The target is dihydropteroate synthase from Nonomuraea, possibly a single domain of it: MSPALVTPGAPWEPDWVQAHTPSEAARLSAEGRTALVRLPGQLDAALAAASVFRWHGATIFVTEHTDQVGLAVEMTDCLAGRRPPALTRRGLA

The starting binder is a nanobody, numbered sequentially along its chain: QVQLVESGGGLVQTGGSLRLSCAASGRTLSTYNMGWFRQAPGKEREFVSSINRSGDSTFYANSVKGRFTISRDNAKNTVYLQMNSLKAEDTAVYYCAASSRRFYTIYDEKGYDYWGQGTQVTVSS

In silico complex, binder last:
């Protein structure tokens, strides 16, 4: 349920299942499995992929861009109704 | 900003148990993702376990899975590592670490901003 980030080269848990498409992430999530996505190396592509995959239920994100991708994942959860928008909390200050 | 102090380490026989505590001061831990790392002599520091700020997501290194349990008590501003079925390979200095990052990053010690000084755990045969 709660998303998490790992850098490339970090070991994977045995129960993390790589999703290669957003539809695969949605299927894995619906089955209660932990969907992992390897994000592209370029920042813009990584942010776009993170948003789409998170929308469909991916939970583990492999990326060097941990701060930026983390923000994109949080924004996606806000839009999907999974958490309050960051702008409505003092945490942005 | 936050200071972390580990306690509970010591000498224990194989198969025994220890409970490590990580007490924080300066700031409440409720906004931090927390982790435990360890470093054995002559080895690089390695990830042991982590817990996100809300406590609903935990991860464990394969070598400790099923034997160690991480928990947090935000009211007491403390994180715990319950260590059961200890093995000689668990001998190390154990470090508590806190991450101010907004997002939960697993395994990566570079994602942790604040570190305790460590507590020694020695498991004898």

All structures and binding effects described here are computed predictions, and however plausible they seem, none has been measured.

## Design 1: position 107

We begin with aspartate in place of Tyr107 in the binder's CDR3 loop, where the tyrosine rests against target Val6, Ala10 and Pro11. The variant is predicted to bind far more avidly than the starting nanobody. Asp107 hydrogen-bonds to target Thr7, including its backbone, and the binder settles into a new position with framework Asn62 against target Pro11. A short carboxylate apparently suits this polar spot better than a bulky ring. This design becomes the template, the best so far and the base for further substitutions.

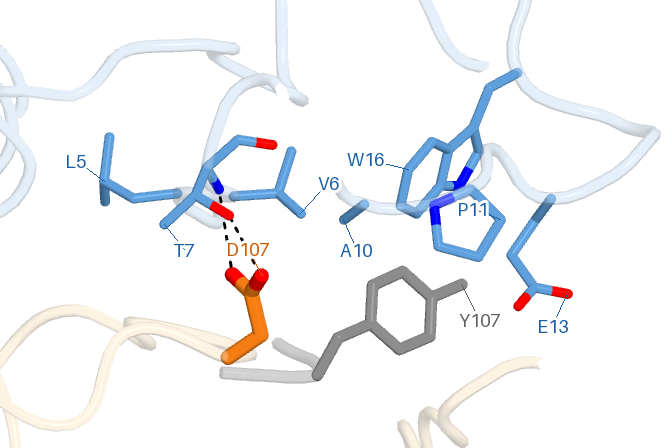
Aspartate in place of Tyr107 near target Val6, Thr7, Ala10 and Pro11, with the old side chain gray, the new one orange and target residues blue. These views use one predicted model apiece and draw its polar contacts as dashes; a bond that most other predictions lack is treated as absent in the text.

## Design 2: position 108

Next comes glycine in place of Asp108, a CDR3 residue that touches target Thr7 and hydrogen-bonds to target Thr66. Predicted binding is impaired. Glycine makes no lasting contact, the binder moves, and the salt bridge from its Arg101 to target Asp67 disappears. Asp108 probably helps hold the loop in position, and the template keeps it.

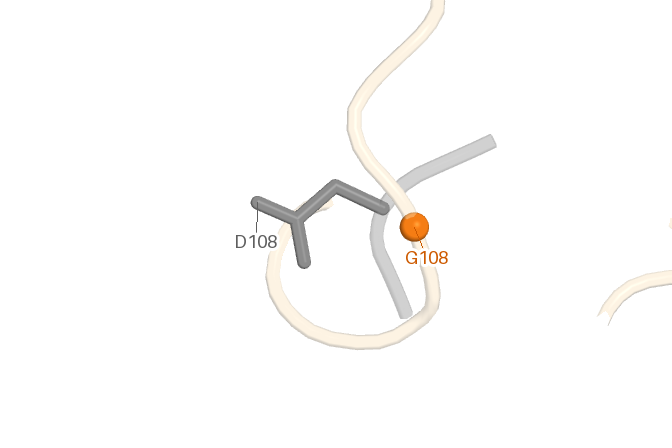
Glycine in place of Asp108, with the old binder laid onto the new pose and no target residue near enough to draw.

## Design 3: position 106

Consider glutamate in place of Ile106. This CDR3 isoleucine lies against target Ala4, Leu5 and Trp16, and its backbone hydrogen-bonds to that of Leu5. The predicted verdict is severe impairment. No reliable arrangement of the complex emerges, so we have no new contacts to inspect. Burying a charge among nonpolar groups is costly, which may explain the loss.

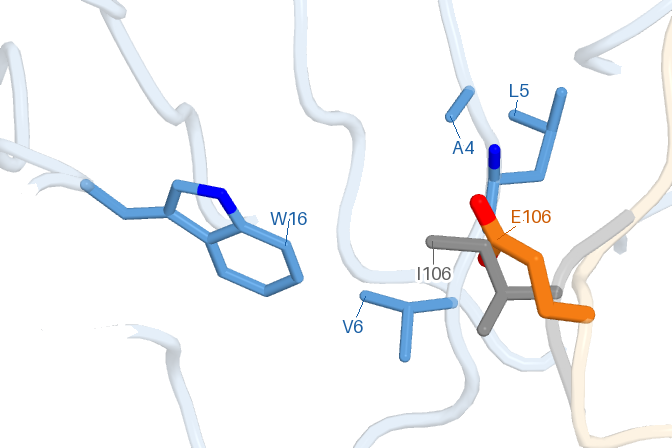
Glutamate in place of Ile106, laid onto the template's pose beside target Ala4, Leu5, Val6 and Trp16.

## Design 4: positions 105 and 107

Here CDR3 receives valine in place of Thr105, which touches target Thr66, and tryptophan in place of Asp107, the partner of target Thr7. Compared with the template, the pair is predicted to reduce affinity sharply, and the binder cannot be placed with confidence. Tryptophan restores bulk where aspartate did better than tyrosine, making it a reasonable suspect, but valine's effect cannot be separated out.

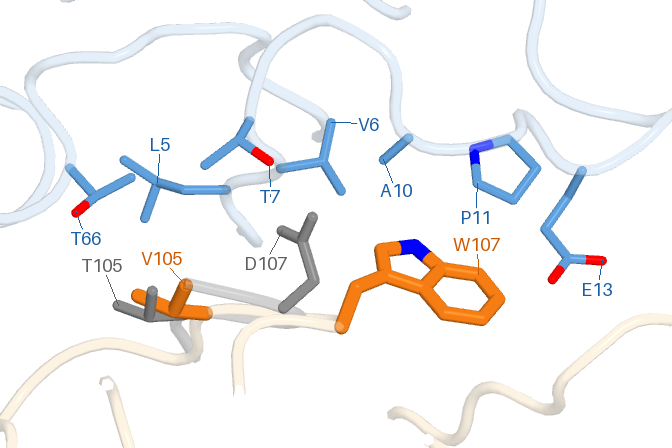
Valine in place of Thr105 and tryptophan in place of Asp107, near target Leu5, Thr7, Pro11 and Thr66.

## Design 5: positions 59 and 107

Now take leucine in place of Phe59 and glutamate in place of Asp107. The CDR2 phenylalanine covers target Ala10, Pro11, Glu13 and Trp16, while the aspartate bonds to Thr7. This variant is expected to bind much less avidly than the template, and its placement is uncertain. Both changes look conservative, yet leucine lacks a flat aromatic face and glutamate carries its charge farther out. Either could spoil a close fit.

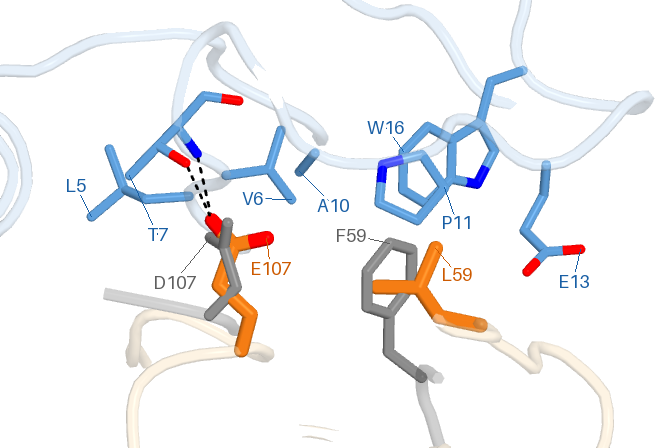
Leucine in place of Phe59 and glutamate in place of Asp107, near target Thr7, Pro11, Glu13 and Trp16.

## Design 6: positions 59, 104 and 111

This design puts valine in place of Phe59, valine in place of Tyr104 and isoleucine in place of Gly111. Phe59 covers the target patch around Trp16. In CDR3, Tyr104 touches target Ala4 and pairs its backbone with Leu5, and Gly111 grazes target Asp67. Binding is predicted to be greatly impaired, with no dependable model of the complex. Lost aromatic surface or crowding at 111 could each contribute.

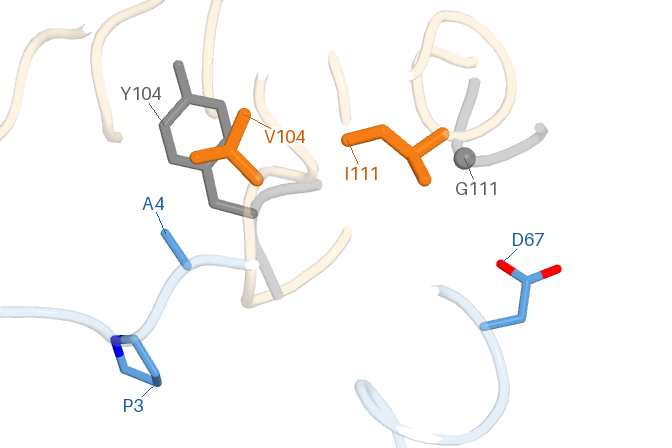
Valine in place of Tyr104 and isoleucine in place of Gly111, near target Pro3, Ala4 and Asp67.

## Design 7: positions 104, 105 and 110

CDR3 now takes isoleucine in place of Tyr104, glycine in place of Thr105 and serine in place of Lys110. The old residues respectively pair with target Leu5, touch Thr66 and brush Glu64 and Asp67. If these substitutions are introduced, the expected verdict is heavy impairment. The new residues only skim the target, and the backbone bond from 104 to Leu5 is gone. The loop seems to loosen against the target strand, though we cannot blame any single substitution.

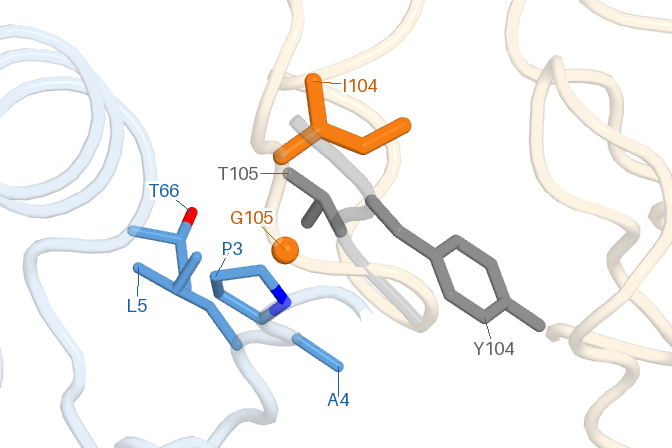
Isoleucine in place of Tyr104 and glycine in place of Thr105, near target Ala4, Leu5 and Thr66.

## Design 8: positions 59 and 106

Suppose we put isoleucine in place of Phe59 and leucine in place of Ile106, both of which contact target Trp16. Relative to the template, this is predicted to lower affinity greatly, and no trustworthy binding geometry is found. The side chains remain hydrophobic, so shape may be what matters: the ring is lost at 59 and the branch point moves at 106.

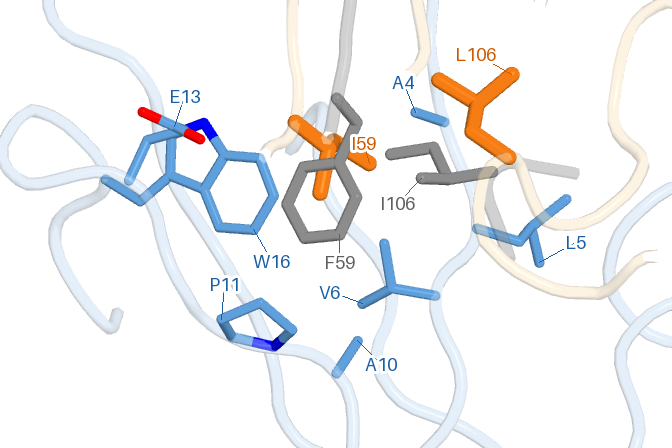
Isoleucine in place of Phe59 and leucine in place of Ile106, near target Ala4, Val6, Pro11 and Trp16.

## Design 9: positions 57 and 108

Leucine in place of Ser57, a CDR2 residue that grazes target Met1, accompanies glycine in place of Asp108, the partner of target Thr66. The variant is predicted to bind far less avidly than the template. Leu57 reaches target Met1 and Ser2, but the binder moves and Arg101 loses its salt bridge, as in design 2. The added contact evidently cannot replace the hold Asp108 provides.

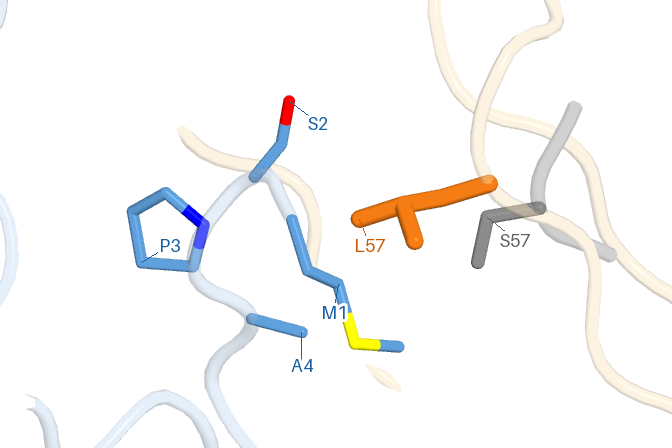
Leucine in place of Ser57, beside target Met1, Ser2, Pro3 and Ala4.

## Design 10: positions 104, 107 and 108

We try leucine in place of Tyr104, glutamate in place of Asp107 and valine in place of Asp108. The originals hydrogen-bond to target Leu5, Thr7 and Thr66, respectively. Computed binding is badly impaired, and no convincing complex forms. Valine has no side-chain acceptor to offer Thr66 and glutamate may overshoot Thr7, but their effects are entangled with leucine's.

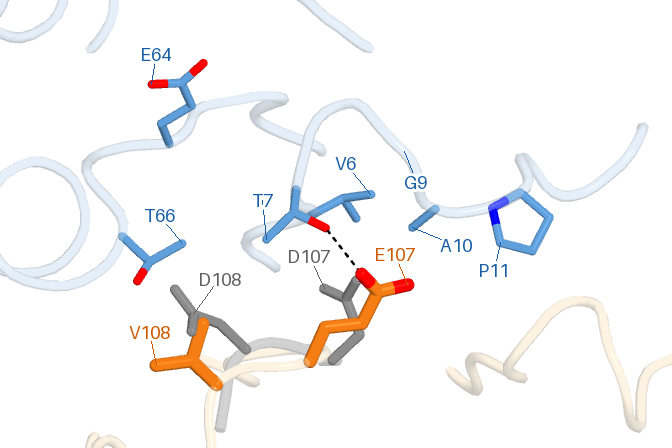
Glutamate in place of Asp107 and valine in place of Asp108, near target Thr7, Glu64 and Thr66.

## Design 11: positions 102, 103 and 107

The CDR3 substitutions here are lysine in place of Arg102, histidine in place of Phe103 and glycine in place of Asp107. Arg102 forms a salt bridge with target Glu74, Phe103 lies against target Leu5, Asp67, Gly70 and Leu71, and Asp107 holds Thr7. The predicted verdict is major impairment. Lys102 and Gly107 find no stable partner, and the binder is displaced. His103 bonds to the backbone of target Leu71 but leaves Leu5. That new bond probably cannot repay the combined losses.

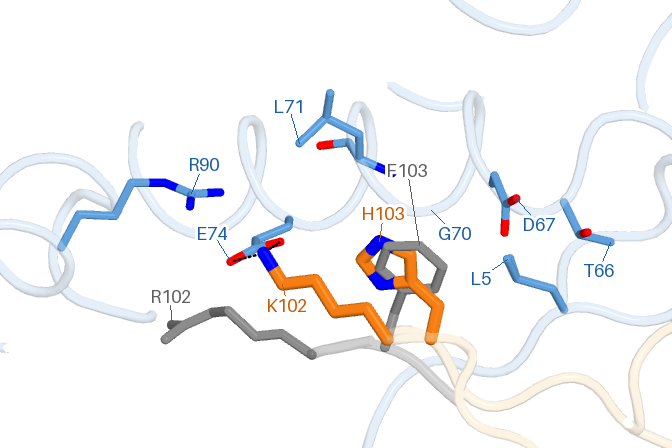
Lysine in place of Arg102 and histidine in place of Phe103, near target Leu5, Gly70, Leu71 and Glu74.

## Design 12: positions 101, 103 and 108

Next we put tyrosine in place of Arg101, tyrosine in place of Phe103 and glutamate in place of Asp108. These CDR3 residues respectively pair with target Asp67, sit between Leu5 and the Gly70 helix, and bond to Thr66. The combination is predicted to reduce affinity steeply. Glu108 keeps the Thr66 bond and Tyr103 stays against Leu5 and Gly70, but Tyr101 finds no partner and the binder's Arg102 loses its salt bridge. The lost charge pairs may be responsible, even though the binder's Lys110 takes over at Asp67.

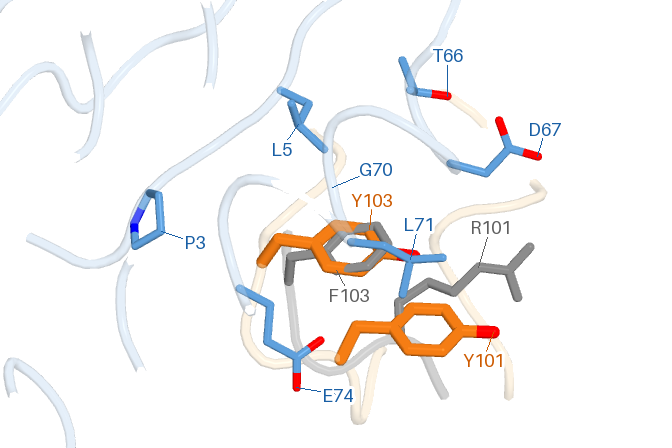
Tyrosine in place of both Arg101 and Phe103, near target Leu5, Asp67, Gly70 and Glu74.

## Design 13: positions 54 and 104

Consider asparagine in place of Ser54, which makes no lasting target contact from CDR2, with isoleucine in place of Tyr104, which touches target Ala4 and pairs with Leu5. The variant is predicted to bind more avidly than the template. Asn54 brushes target Ser2, and Ile104 keeps both of tyrosine's interactions, so the ring seems dispensable. The binder's Phe103 gains target Pro3, while Arg102 loses its salt bridge to Glu74. These mixed changes do not clearly explain the gain. Both substitutions enter the new template.

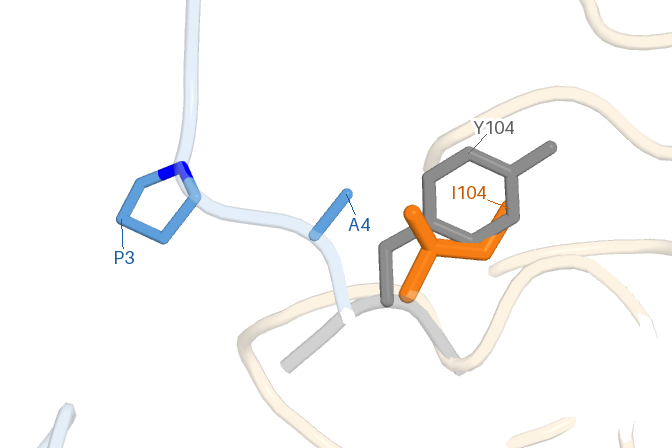
Isoleucine in place of Tyr104, beside target Pro3 and Ala4.

## Design 14: positions 57, 103 and 105

Now we introduce leucine in place of Ser57, valine in place of Phe103 and glycine in place of Thr105. Ser57 grazes target Met1, Phe103 now touches Pro3, Val73 and Glu74, and Thr105 touches Thr66. Predicted binding is improved. Leu57 rests against Met1, Val103 adds Leu5 and Gly70 to the ring's contacts, and Gly105 skims Leu5 and Thr66. The binder's Phe59 also gains target Val6, Ala10 and Pro11. Smaller side chains may let CDR3 sit closer, though credit belongs to the set, which passes whole into the template. Notice that Leu57 and Gly105 each appeared earlier in an unfavorable combination: context matters.

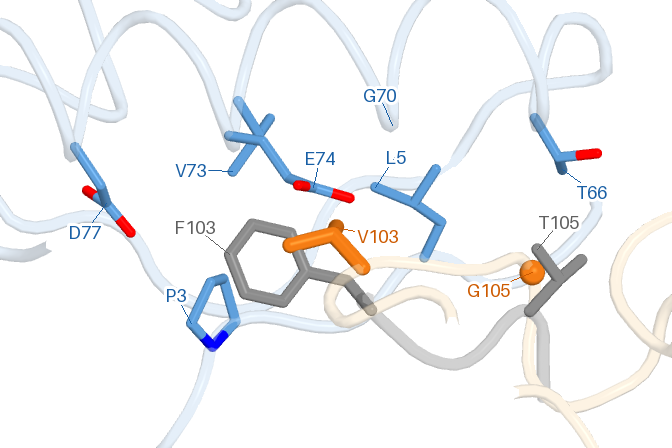
Valine in place of Phe103 and glycine in place of Thr105, near target Pro3, Leu5, Thr66, Gly70 and Val73.

## Design 15: positions 56 and 104

Take tyrosine in place of Asp56, a CDR2 residue brushing target Met1 and Ser2, and valine in place of Ile104, whose backbone pairs with target Leu5. If both are introduced, the expected verdict is serious impairment, and the binder has no credible placement. Valine can in principle make the same backbone bond, so the old contacts do not explain the size of the loss.

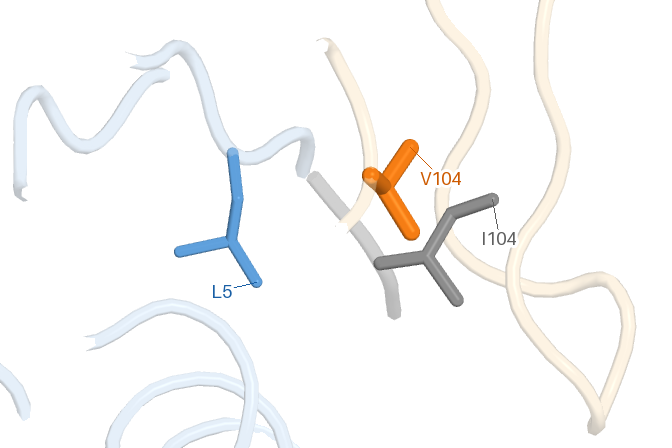
Valine in place of Ile104, beside target Leu5.

## Design 16: positions 103, 105 and 106

Here we put glutamate in place of Val103, leucine in place of Gly105 and phenylalanine in place of Ile106. Val103 nestles between the target's strand and helix, Gly105 skims Leu5 and Thr66, and Ile106 contacts Ala4, Leu5 and Val6. Compared with the template, the set is predicted to cut affinity drastically, and the complex cannot be modelled reliably. Glu103 would bring like charge near target Glu74, and the larger neighbors could crowd the strand.

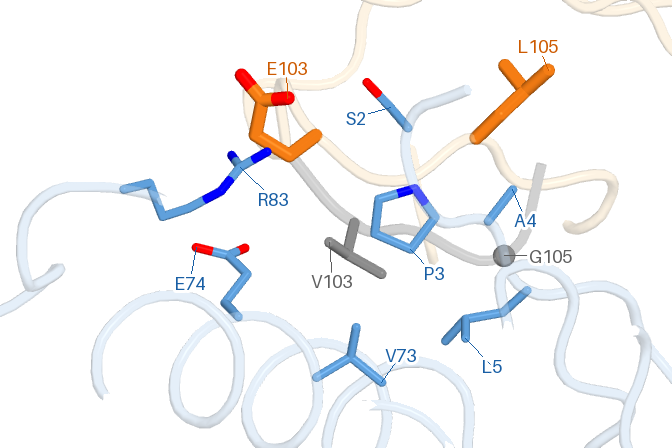
Glutamate in place of Val103 and leucine in place of Gly105, laid onto the template's pose near target Pro3, Leu5, Val73 and Glu74.

## Design 17: positions 58, 107 and 108

This design has histidine in place of Thr58, glutamate in place of Asp107 and tyrosine in place of Asp108. Thr58 in CDR2 grazes target Glu13, and the aspartates bond to target Thr7 and Thr66. The variant is expected to bind much less avidly than the template, with no well-defined position on the target. Disturbing both aspartates is a plausible cause, though histidine may contribute.

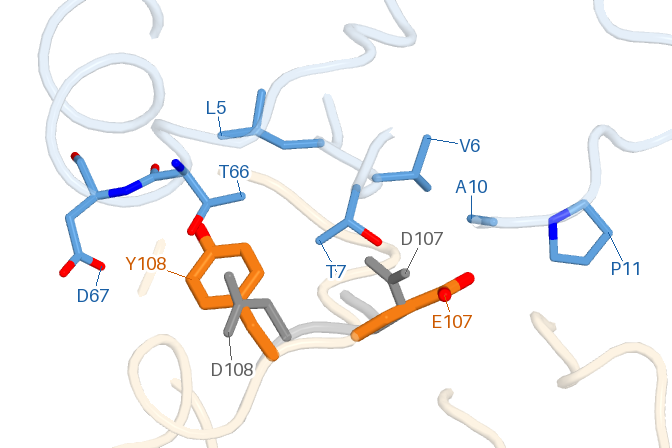
Glutamate in place of Asp107 and tyrosine in place of Asp108, laid onto the template's pose near target Thr7, Thr66 and Asp67.

## What the target wants

The best overall is design 14, which has a confidently modelled interface and is predicted to bind far better than the starting nanobody. It carries Asn54, Leu57, Val103, Ile104, Gly105 and Asp107: QVQLVESGGGLVQTGGSLRLSCAASGRTLSTYNMGWFRQAPGKEREFVSSINRNGDLTFYANSVKGRFTISRDNAKNTVYLQMNSLKAEDTAVYYCAASSRRVIGIDDEKGYDYWGQGTQVTVSS

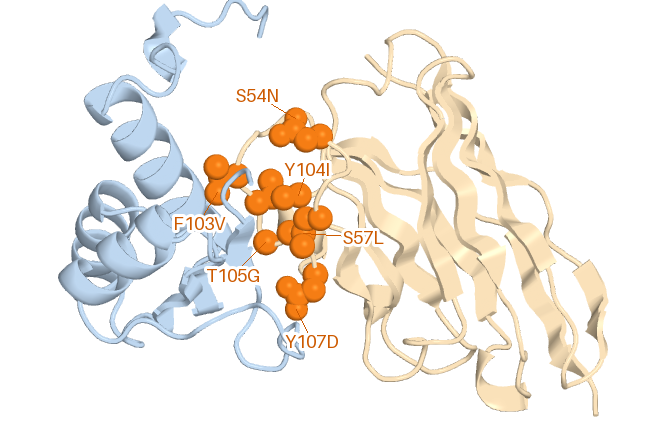
The final complex, with the target pale blue, the binder pale orange and side chains that differ from the start shown as orange spheres.

The predictions favor a CDR3 that runs along the target's N-terminal strand, with the backbones of Ile104 and Ile106 bonded to target Leu5. Binder position 106 suits isoleucine against target Ala4 and Val6, and 103 suits a hydrophobic side chain between strand and helix, compact valine in the best combination. Aspartates at 107 and 108 hold target Thr7 and Thr66, and these have the clearest support from single substitutions.

Around this core, the models favor aromatic Phe59 over target Pro11 and Trp16, with the binder's Arg101 and Lys65 forming salt bridges to target Asp67 and Glu13. At the edge, the binder's Asn54 hydrogen-bonds to target Ser2 and Leu57 rests against Met1.

The predictions argue against charge at 106, a bulky ring at 107 and glycine at 108. Glutamate at 107 and aliphatic residues at 59 also fare poorly whenever tried, though always alongside other changes, so those warnings are less certain.